Biochemist: The target is a phage tail assembly protein from Sphingomonas, or possibly one domain of it: MSSNPDPNATLTIAVGLLTPELLAQLGALGATVTPDLDDPLVIDLPKPIEGPAGPVTQIVISEPTAAQIVQWDKLSGTEADIVAISVCAGIPRAVVEKLPARPLYKAARRIGAFLD

The starting binder is a nanobody: QVQLQESGGGLVQAGGSLRLSCAAAGRSFGNLNMGWFRQAPGKEREFVGTMDKSGDKTYYADSVKGRFIISRDNAKNTVYLQMNSLKPEDTAVYYCAAVYFWLLRGEEFEYWGQGTQVTVSS

Modelled complex:
């Protein structure tokens, strides 16, 4: 696919990498600047996991706010990991503990990318 | 993203000491769990030690326990490896590594430095 055929193409860039000068240049060109990470990320589960409000079939990973980060930023070890995923996905720790490896790692990697 | 650079390697006599530094570039050093690894020529990479992001928990390989100390300075975005009572078998390239979540270390750490050579002569 050529980079030339779509004059209305959007550009997705991590907000923390943008300089004020680059933002001004992109705006002057009519570009739409968005973060390079989807927010939220939807992860479909291979099998439902029982939660307190019924079966959980997907987890939805959102960029954490400062108030959310402080819930785990001083915790240690894997407890911090479990709480971070629980907070960012809005699901109980017990459900996080039942996640299969692939959804678990995908959630953790996405949250790490949001923290970069 | 996160970039790690080791420094402080060199030649040291057995029984001596050396301190390695690992400078992290990036915004989230305070959220990173840090590790040190080493690789001698012809051998597999070996775990040396880790420190969690809180700075409260450290773990060391048995071969270095009591001789090596990990510390961190979040204001300088730097983790250190103080190596005391060095032995010829400590000769290796030393790597700094980082991961946001301990869950991910089961496959390998996410970010790695280029390594710094430590040579311990008898």
């Amino acid at each position: 696919m050529s980079s030339n055929p779509d004059p209305n193409a959007t550009l997705t860039i991590a907000v923390g990498l943008l300089t004020p000068e680059l933002l001004a240049q992109l705006g002057a060109l009519g570009a739409t600047v968005t973060p390079d990470l989807d927010d939220p990320l939807v992860i479909d589960l291979p099998k439902p996991i029982e939660g307190p409000a019924g079966p959980v079939t997907q987890i939805v990973i959102s960029e954490p706010t400062a108030a959310q980060i402080v819930q785990w930023d001083k915790l240690s070890g894997t407890e911090a990991d479990i709480v971070a995923i629980s907070v960012c996905a809005g699901i109980p720790r017990a459900v996080v503990e039942k996640l299969p490896a692939r959804p678990l790692y995908k959630a953790a990697r996405r949250i790490g990318a949001f923290l970069d | 993203q996160v970039q790690l650079q080791e420094s402080g390697g060199g030649l040291v006599q057995a029984g001596g000491s050396l301190r390695l530094s690992c400078a992290a570039a990036g915004r989230s050093f305070g959220n990173l769990n840090m590790g040190w690894f080493r690789q001698a020529p012809g051998k597999e990479r070996e775990f040396v030690g880790t420190m969690d992001k809180s700075g409260d928990k450290t773990y060391y390989a048995d071969s270095v326990k009591g001789r090596f100390i990990i510390s961190r300075d979040n204001a300088k975005n730097t983790v250190y490896l103080q190596m005391n009572s060095l032995k010829p078998e400590d000769t290796a390239v030393y790597y700094c590594a980082a991961v946001y979540f301990w869950l991910l270390r089961g496959e390998e750490f996410e970010y790695w430095g280029q390594g710094t050579q430590v040579t311990v002569s008898s």

Where do they meet?

Structural biologist: Every structure and binding effect here is computed rather than measured. Numbering is sequential along each chain, with no antibody scheme.

The binder's CDR3 lies against the target's helices. Its Y100 meets target G112, L115 and D116, while F101 nestles against target D81, A84, A108 and I111. The backbones of binder W102 and L103 hydrogen-bond to target D81, and binder L104 rests on target Y105, A108 and R109. CDR2 faces the target loop from D73 to G77, and S28 in CDR1 hydrogen-bonds to the backbone of target L115.

Biochemist: In the first round, would swapping the starting design for the L104F variant improve binding?

Structural biologist: No, it is a predicted setback. This CDR3 leucine fits against target Y105, A108 and R109, but with phenylalanine the complex cannot be placed reliably. The larger, flat ring may suit that helical surface less well than a branched chain.

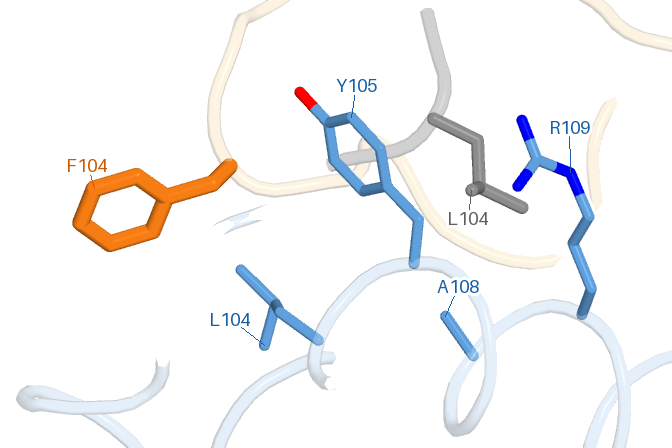
L104F is laid onto the earlier design's pose, with the old side chain gray, the new one orange, and target L104, Y105, A108 and R109 blue. These views use one predicted model apiece and draw its polar contacts as dashes; a bond that most other predictions lack is treated as absent in the text.

Biochemist: Does binding get worse or better with L103A?

Structural biologist: Worse, most likely, going by the prediction. Besides its backbone hydrogen bond, binder L103 leans against target D81 and the target's own L104. Alanine gives no dependable pose, perhaps because a lone methyl group cannot supply that packing.

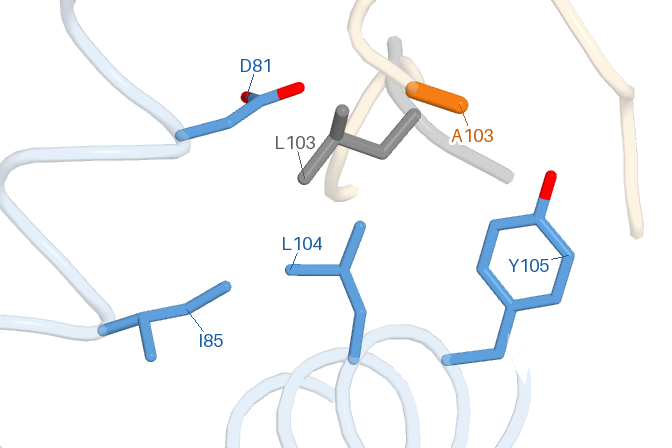
L103A is overlaid on the earlier pose beside target D81, I85, L104 and Y105.

Biochemist: Is L103N deleterious to binding?

Structural biologist: Yes, it is computed to be deleterious, and its placement is uncertain. Asparagine is close to leucine in size, but its polar amide is probably a poor partner for target L104.

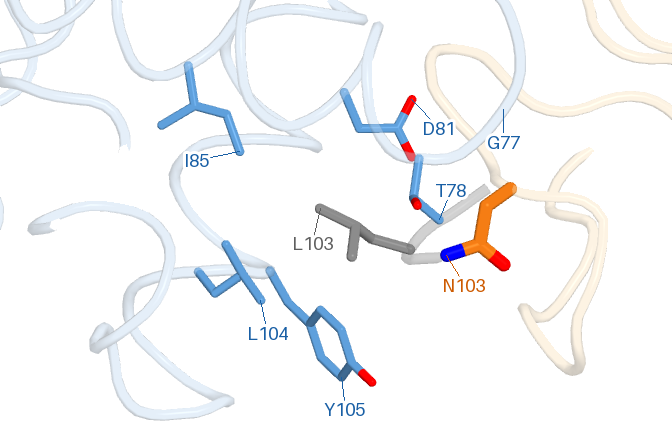
L103N is superimposed on the earlier pose near target T78, D81, I85 and L104.

Biochemist: Should I prioritize L103R when choosing which binders to make?

Structural biologist: No, deprioritize it; predicted binding falls. No clear arrangement replaces leucine's contacts with target D81 and L104. With small, polar and charged replacements all losing, I infer that this position needs nonpolar bulk.

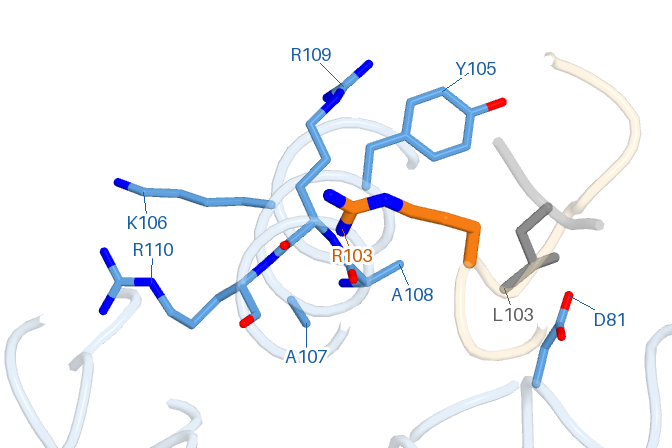
L103R is laid onto the earlier pose with target D81 and Y105 through R110.

Biochemist: If the F101K variant were made, would it lose grip on the target?

Structural biologist: Yes, its grip is expected to loosen. The phenylalanine sits in a mostly nonpolar patch that includes target A84, A108 and I111. Lysine could in principle pair with nearby target D81, but no trustworthy pose emerges. Losing the ring and burying a charge may both be costly.

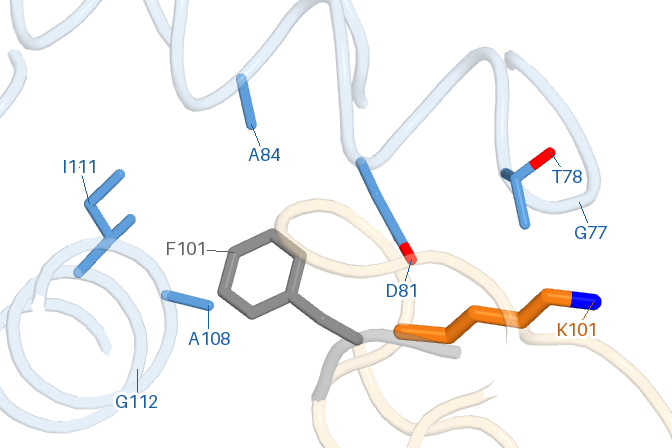
F101K is overlaid on the earlier pose among target D81, A84, A108 and I111.

Biochemist: Does S54E strengthen how the binder holds on?

Structural biologist: No, modelled binding gets weaker. This CDR2 serine hydrogen-bonds to target S76, whereas the glutamate's contacts cannot be assigned with confidence. A longer, charged side chain may be hard to accommodate so close to the loop.

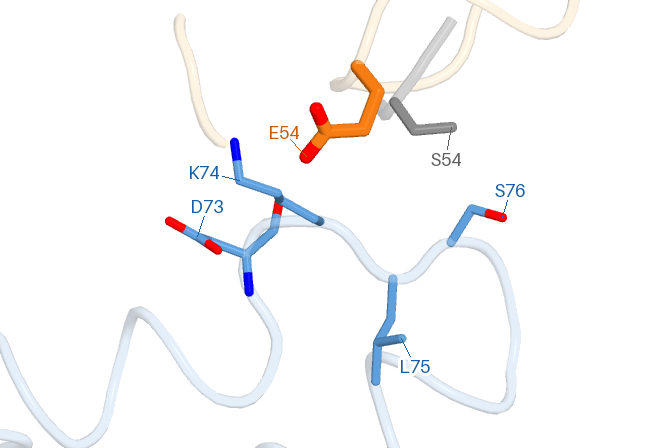
S54E is shown beside target D73, K74, L75 and S76.

Biochemist: Would swapping the best design so far for F101Y improve it?

Structural biologist: No, the prediction is a setback. Tyrosine only adds a hydroxyl to the ring that meets target A84 and I111, yet the binding geometry becomes uncertain. Together with lysine, that suggests this patch tolerates polar groups poorly.

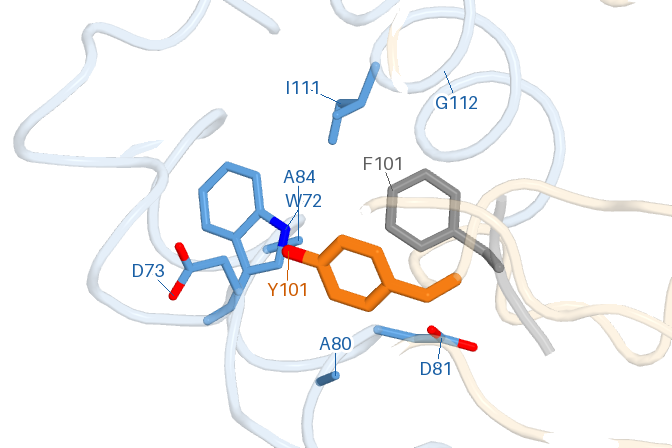
F101Y is superimposed on the earlier pose near target W72, A80, D81, A84 and I111.

Biochemist: Is binding worse or better with D52Q?

Structural biologist: Most likely worse, as modelled. D52 in CDR2 hydrogen-bonds to target S76, and the glutamine variant finds no settled pose. It changes both length and charge, so either could matter.

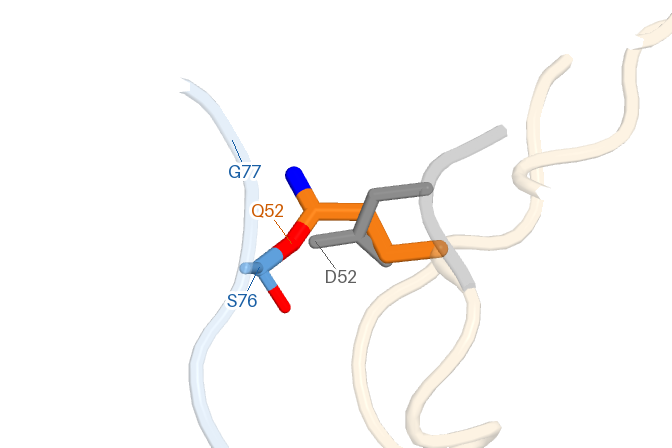
D52Q appears next to target S76 and G77.

Biochemist: Is D52N deleterious?

Structural biologist: Yes, it is predicted to be, again without a reliable pose. Asparagine keeps aspartate's length, so the two mutations together point to the carboxylate, which may accept hydrogen bonds around target S76 better than an amide does.

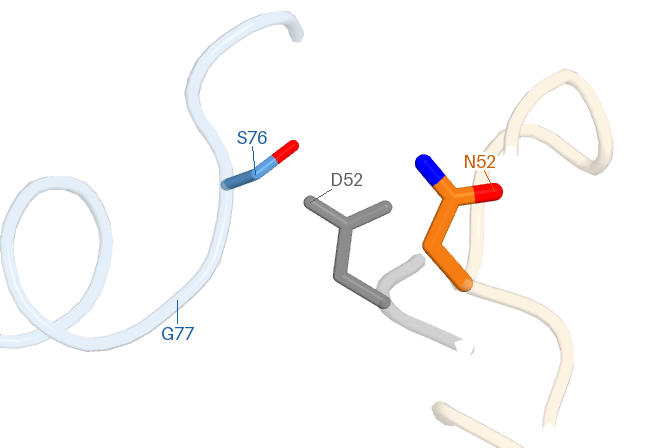
D52N is shown with target S76 and G77.

Biochemist: Should I prioritize E110D?

Structural biologist: No, deprioritize it; computed binding falls. E110 in CDR3 only grazes target R109, and the variant's placement is unclear. Aspartate has less reach toward that arginine, but so faint a contact does not really explain the loss.

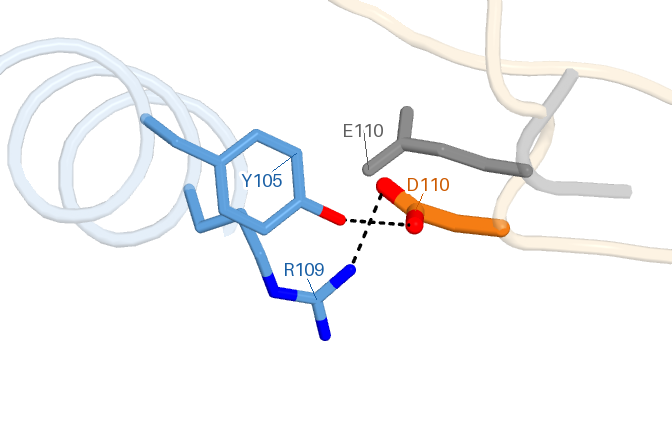
E110D is drawn near target Y105 and R109.

Biochemist: Would the E107V variant lose grip?

Structural biologist: No, its predicted grip stays about the same. E107 in CDR3 has no consistent partner, while valine settles against target Y105. That added contact brings no evident benefit, so the starting sequence remains the best design so far.

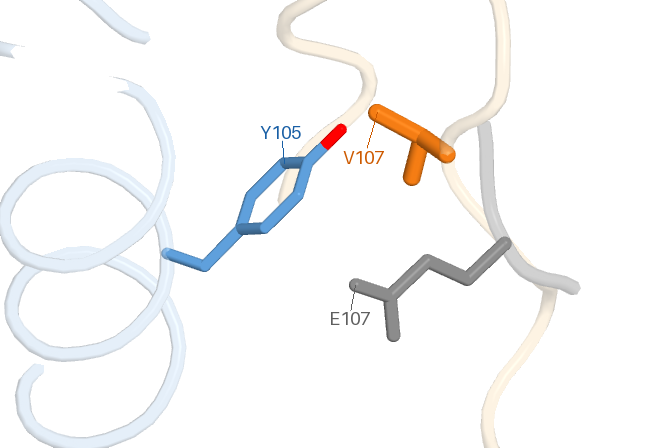
E107V is shown by target Y105, with the old binder laid onto the new pose.

Biochemist: Does S54T strengthen the binder's hold?

Structural biologist: Yes, it greatly strengthens predicted binding. Serine's hydrogen bond to target S76 gives way to threonine packing against the same residue. Nearby, binder K53 gains hydrogen bonds to the backbones of target W72 and D73, and binder K57 gains contact with target G77. Unlike glutamate, threonine stays small and neutral, and its extra methyl may help seat CDR2 as a whole. S54T is carried forward.

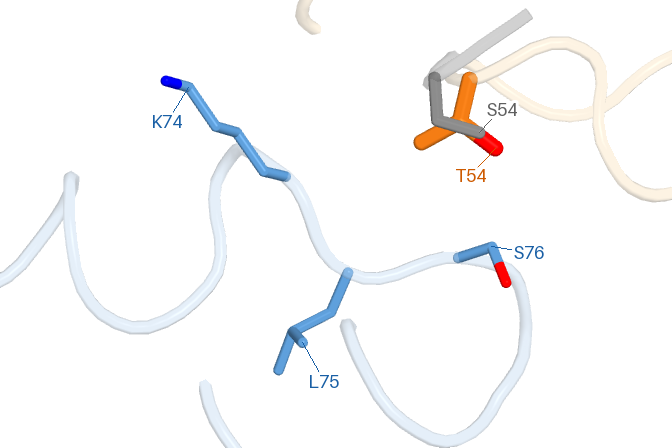
S54T appears beside target K74, L75 and S76.

Biochemist: Would adding L104F to that S54T design be an improvement?

Structural biologist: No, a large setback is predicted. Leucine's contacts with target Y105, A108 and R109 again give way to an ill-defined complex. The change in CDR2 apparently does not compensate for the ring.

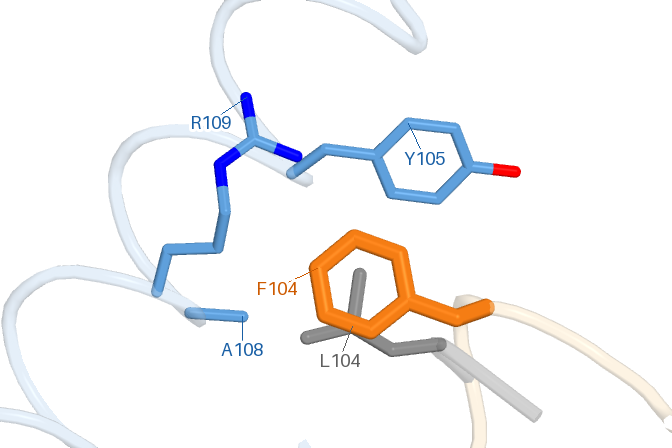
L104F is shown against target Y105, A108 and R109.

Biochemist: Does binding get worse or better with N31K?

Structural biologist: Better, most likely, according to the prediction. This CDR1 asparagine only brushes target D73, and lysine just as lightly brushes target I69. A positive charge might suit the acidic residues nearby, but the contacts do not explain the gain. The best design so far becomes N31K/S54T.

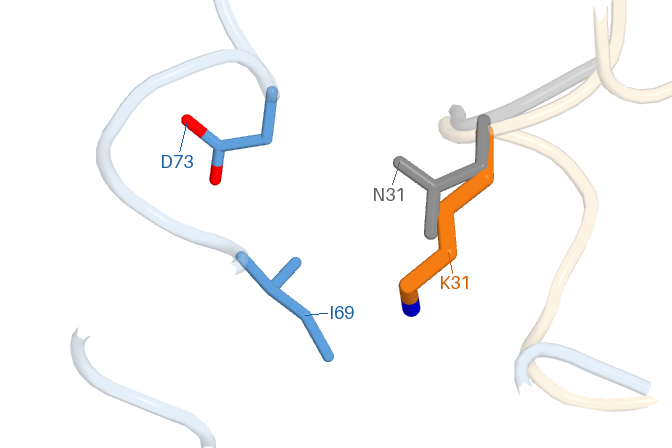
N31K is drawn with target I69 and D73.

Biochemist: Is L104F deleterious on the N31K/S54T background?

Structural biologist: Yes, severely so in the prediction. Phenylalanine keeps no lasting contact where leucine met target Y105, A108 and R109. Although binder D52 gains packing against target S76, binder K57 loses it, and K53 loses its hydrogen bonds to target W72 and D73. A poor fit in CDR3 seems to disturb CDR2 too.

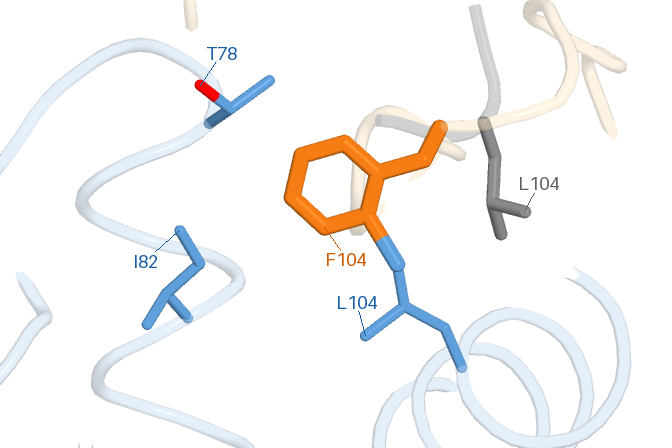
L104F is shown near target T78, I82 and L104, with the old binder laid onto the new pose.

Biochemist: Should I prioritize Y100M?

Structural biologist: No, deprioritize it; expected binding falls sharply. Methionine keeps tyrosine's contacts with target G112 and L115 but loses D116, which instead gains a backbone hydrogen bond with binder Q1. In CDR2, T54 shifts from target S76 to K74, binder D52 picks up S76, and K53 lets go of the target W72 and D73 backbones. The rigid ring may help set the whole binder's orientation.

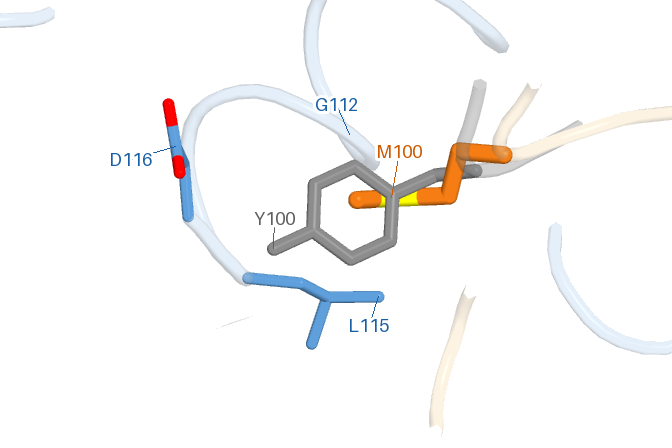
Y100M appears with target G112, L115 and D116.

Biochemist: If W102F were made, would it lose grip?

Structural biologist: Yes, its modelled grip loosens greatly. The backbone hydrogen bond to target D81 survives, but the smaller ring no longer lies against target G77. Binder K57 also loses G77, and K53 loses its bonds to target W72 and D73. Glycine leaves the backbone exposed, and tryptophan's broad face may cover it in a way that also supports CDR2.

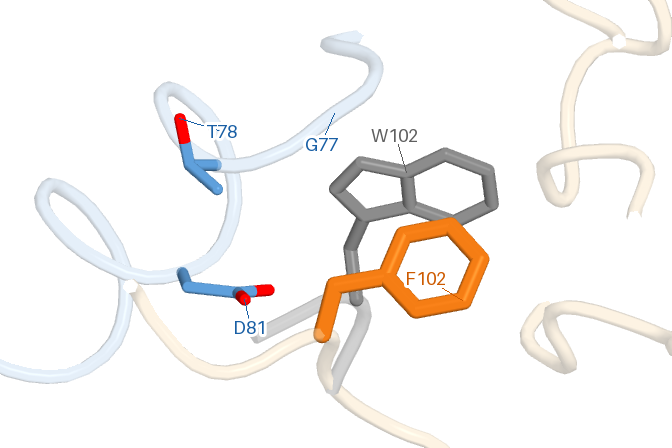
W102F is shown beside target G77, T78 and D81.

Biochemist: Does Y111K strengthen how the binder holds onto the target?

Structural biologist: Yes, it is predicted to strengthen binding. This CDR3 tyrosine hydrogen-bonds to target D116, and lysine replaces that bond with a salt bridge. Pairing the acid with a full positive charge plausibly accounts for the gain, and Y111K is kept.

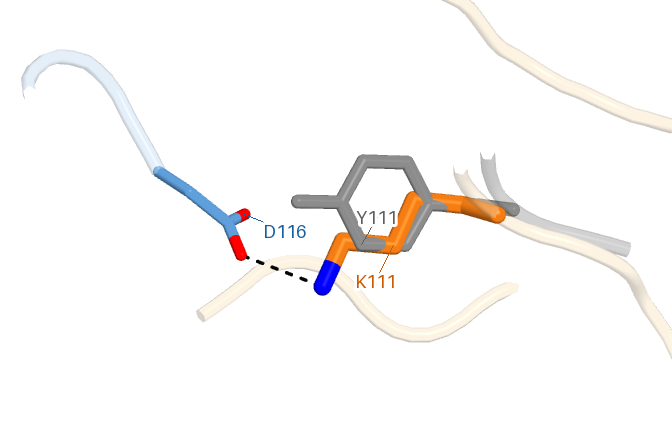
Y111K is drawn with target D116.

Biochemist: Which design comes out best overall?

Structural biologist: N31K/S54T/Y111K, which has a confidently modelled interface and is predicted to bind far better than the start. Its sequence is: QVQLQESGGGLVQAGGSLRLSCAAAGRSFGKLNMGWFRQAPGKEREFVGTMDKTGDKTYYADSVKGRFIISRDNAKNTVYLQMNSLKPEDTAVYYCAAVYFWLLRGEEFEKWGQGTQVTVSS

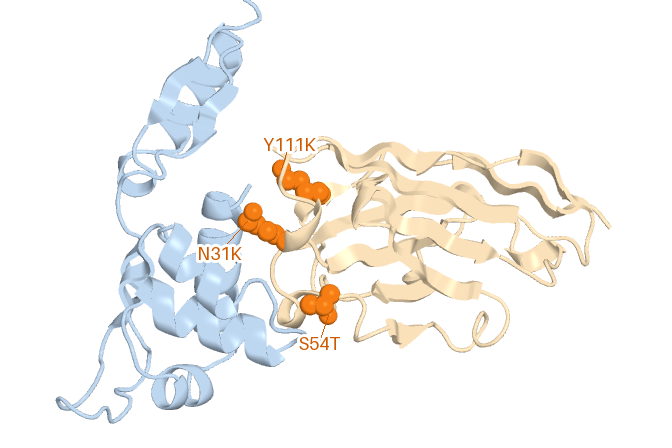
The whole final complex shows the target in pale blue and the binder in pale orange, with the N31K/S54T/Y111K side chains as orange spheres.

Biochemist: So what does this target want from a binder?

Structural biologist: The predictions favor a closely fitted aromatic and aliphatic core in CDR3. That means Y100 against target G112, L115 and D116, F101 in the patch around target A84 and I111, and the broad W102 over target G77. Leucines suit binder positions 103 and 104, while the backbone at 102 and 103 hydrogen-bonds to target D81.

Along the target's loop, they favor a carboxylate at binder position 52 and a compact threonine at 54, with K53 bonding to the target backbone. At the edges, they favor complementary charges, with binder K111 paired to target D116 and binder E110 to target R109. Lysine is also preferred at 31, where it touches target L115 in the final complex, though the reason is uncertain. Position 107 accepts glutamate or valine on the starting background.

They argue against polar groups at 101, small or polar residues at 103, amides at 52, glutamate at 54 and methionine at 100. Even the conservative-looking W102F, L104F and E110D are expected to weaken binding, so the size and shape of a side chain appear to matter here along with its chemical class.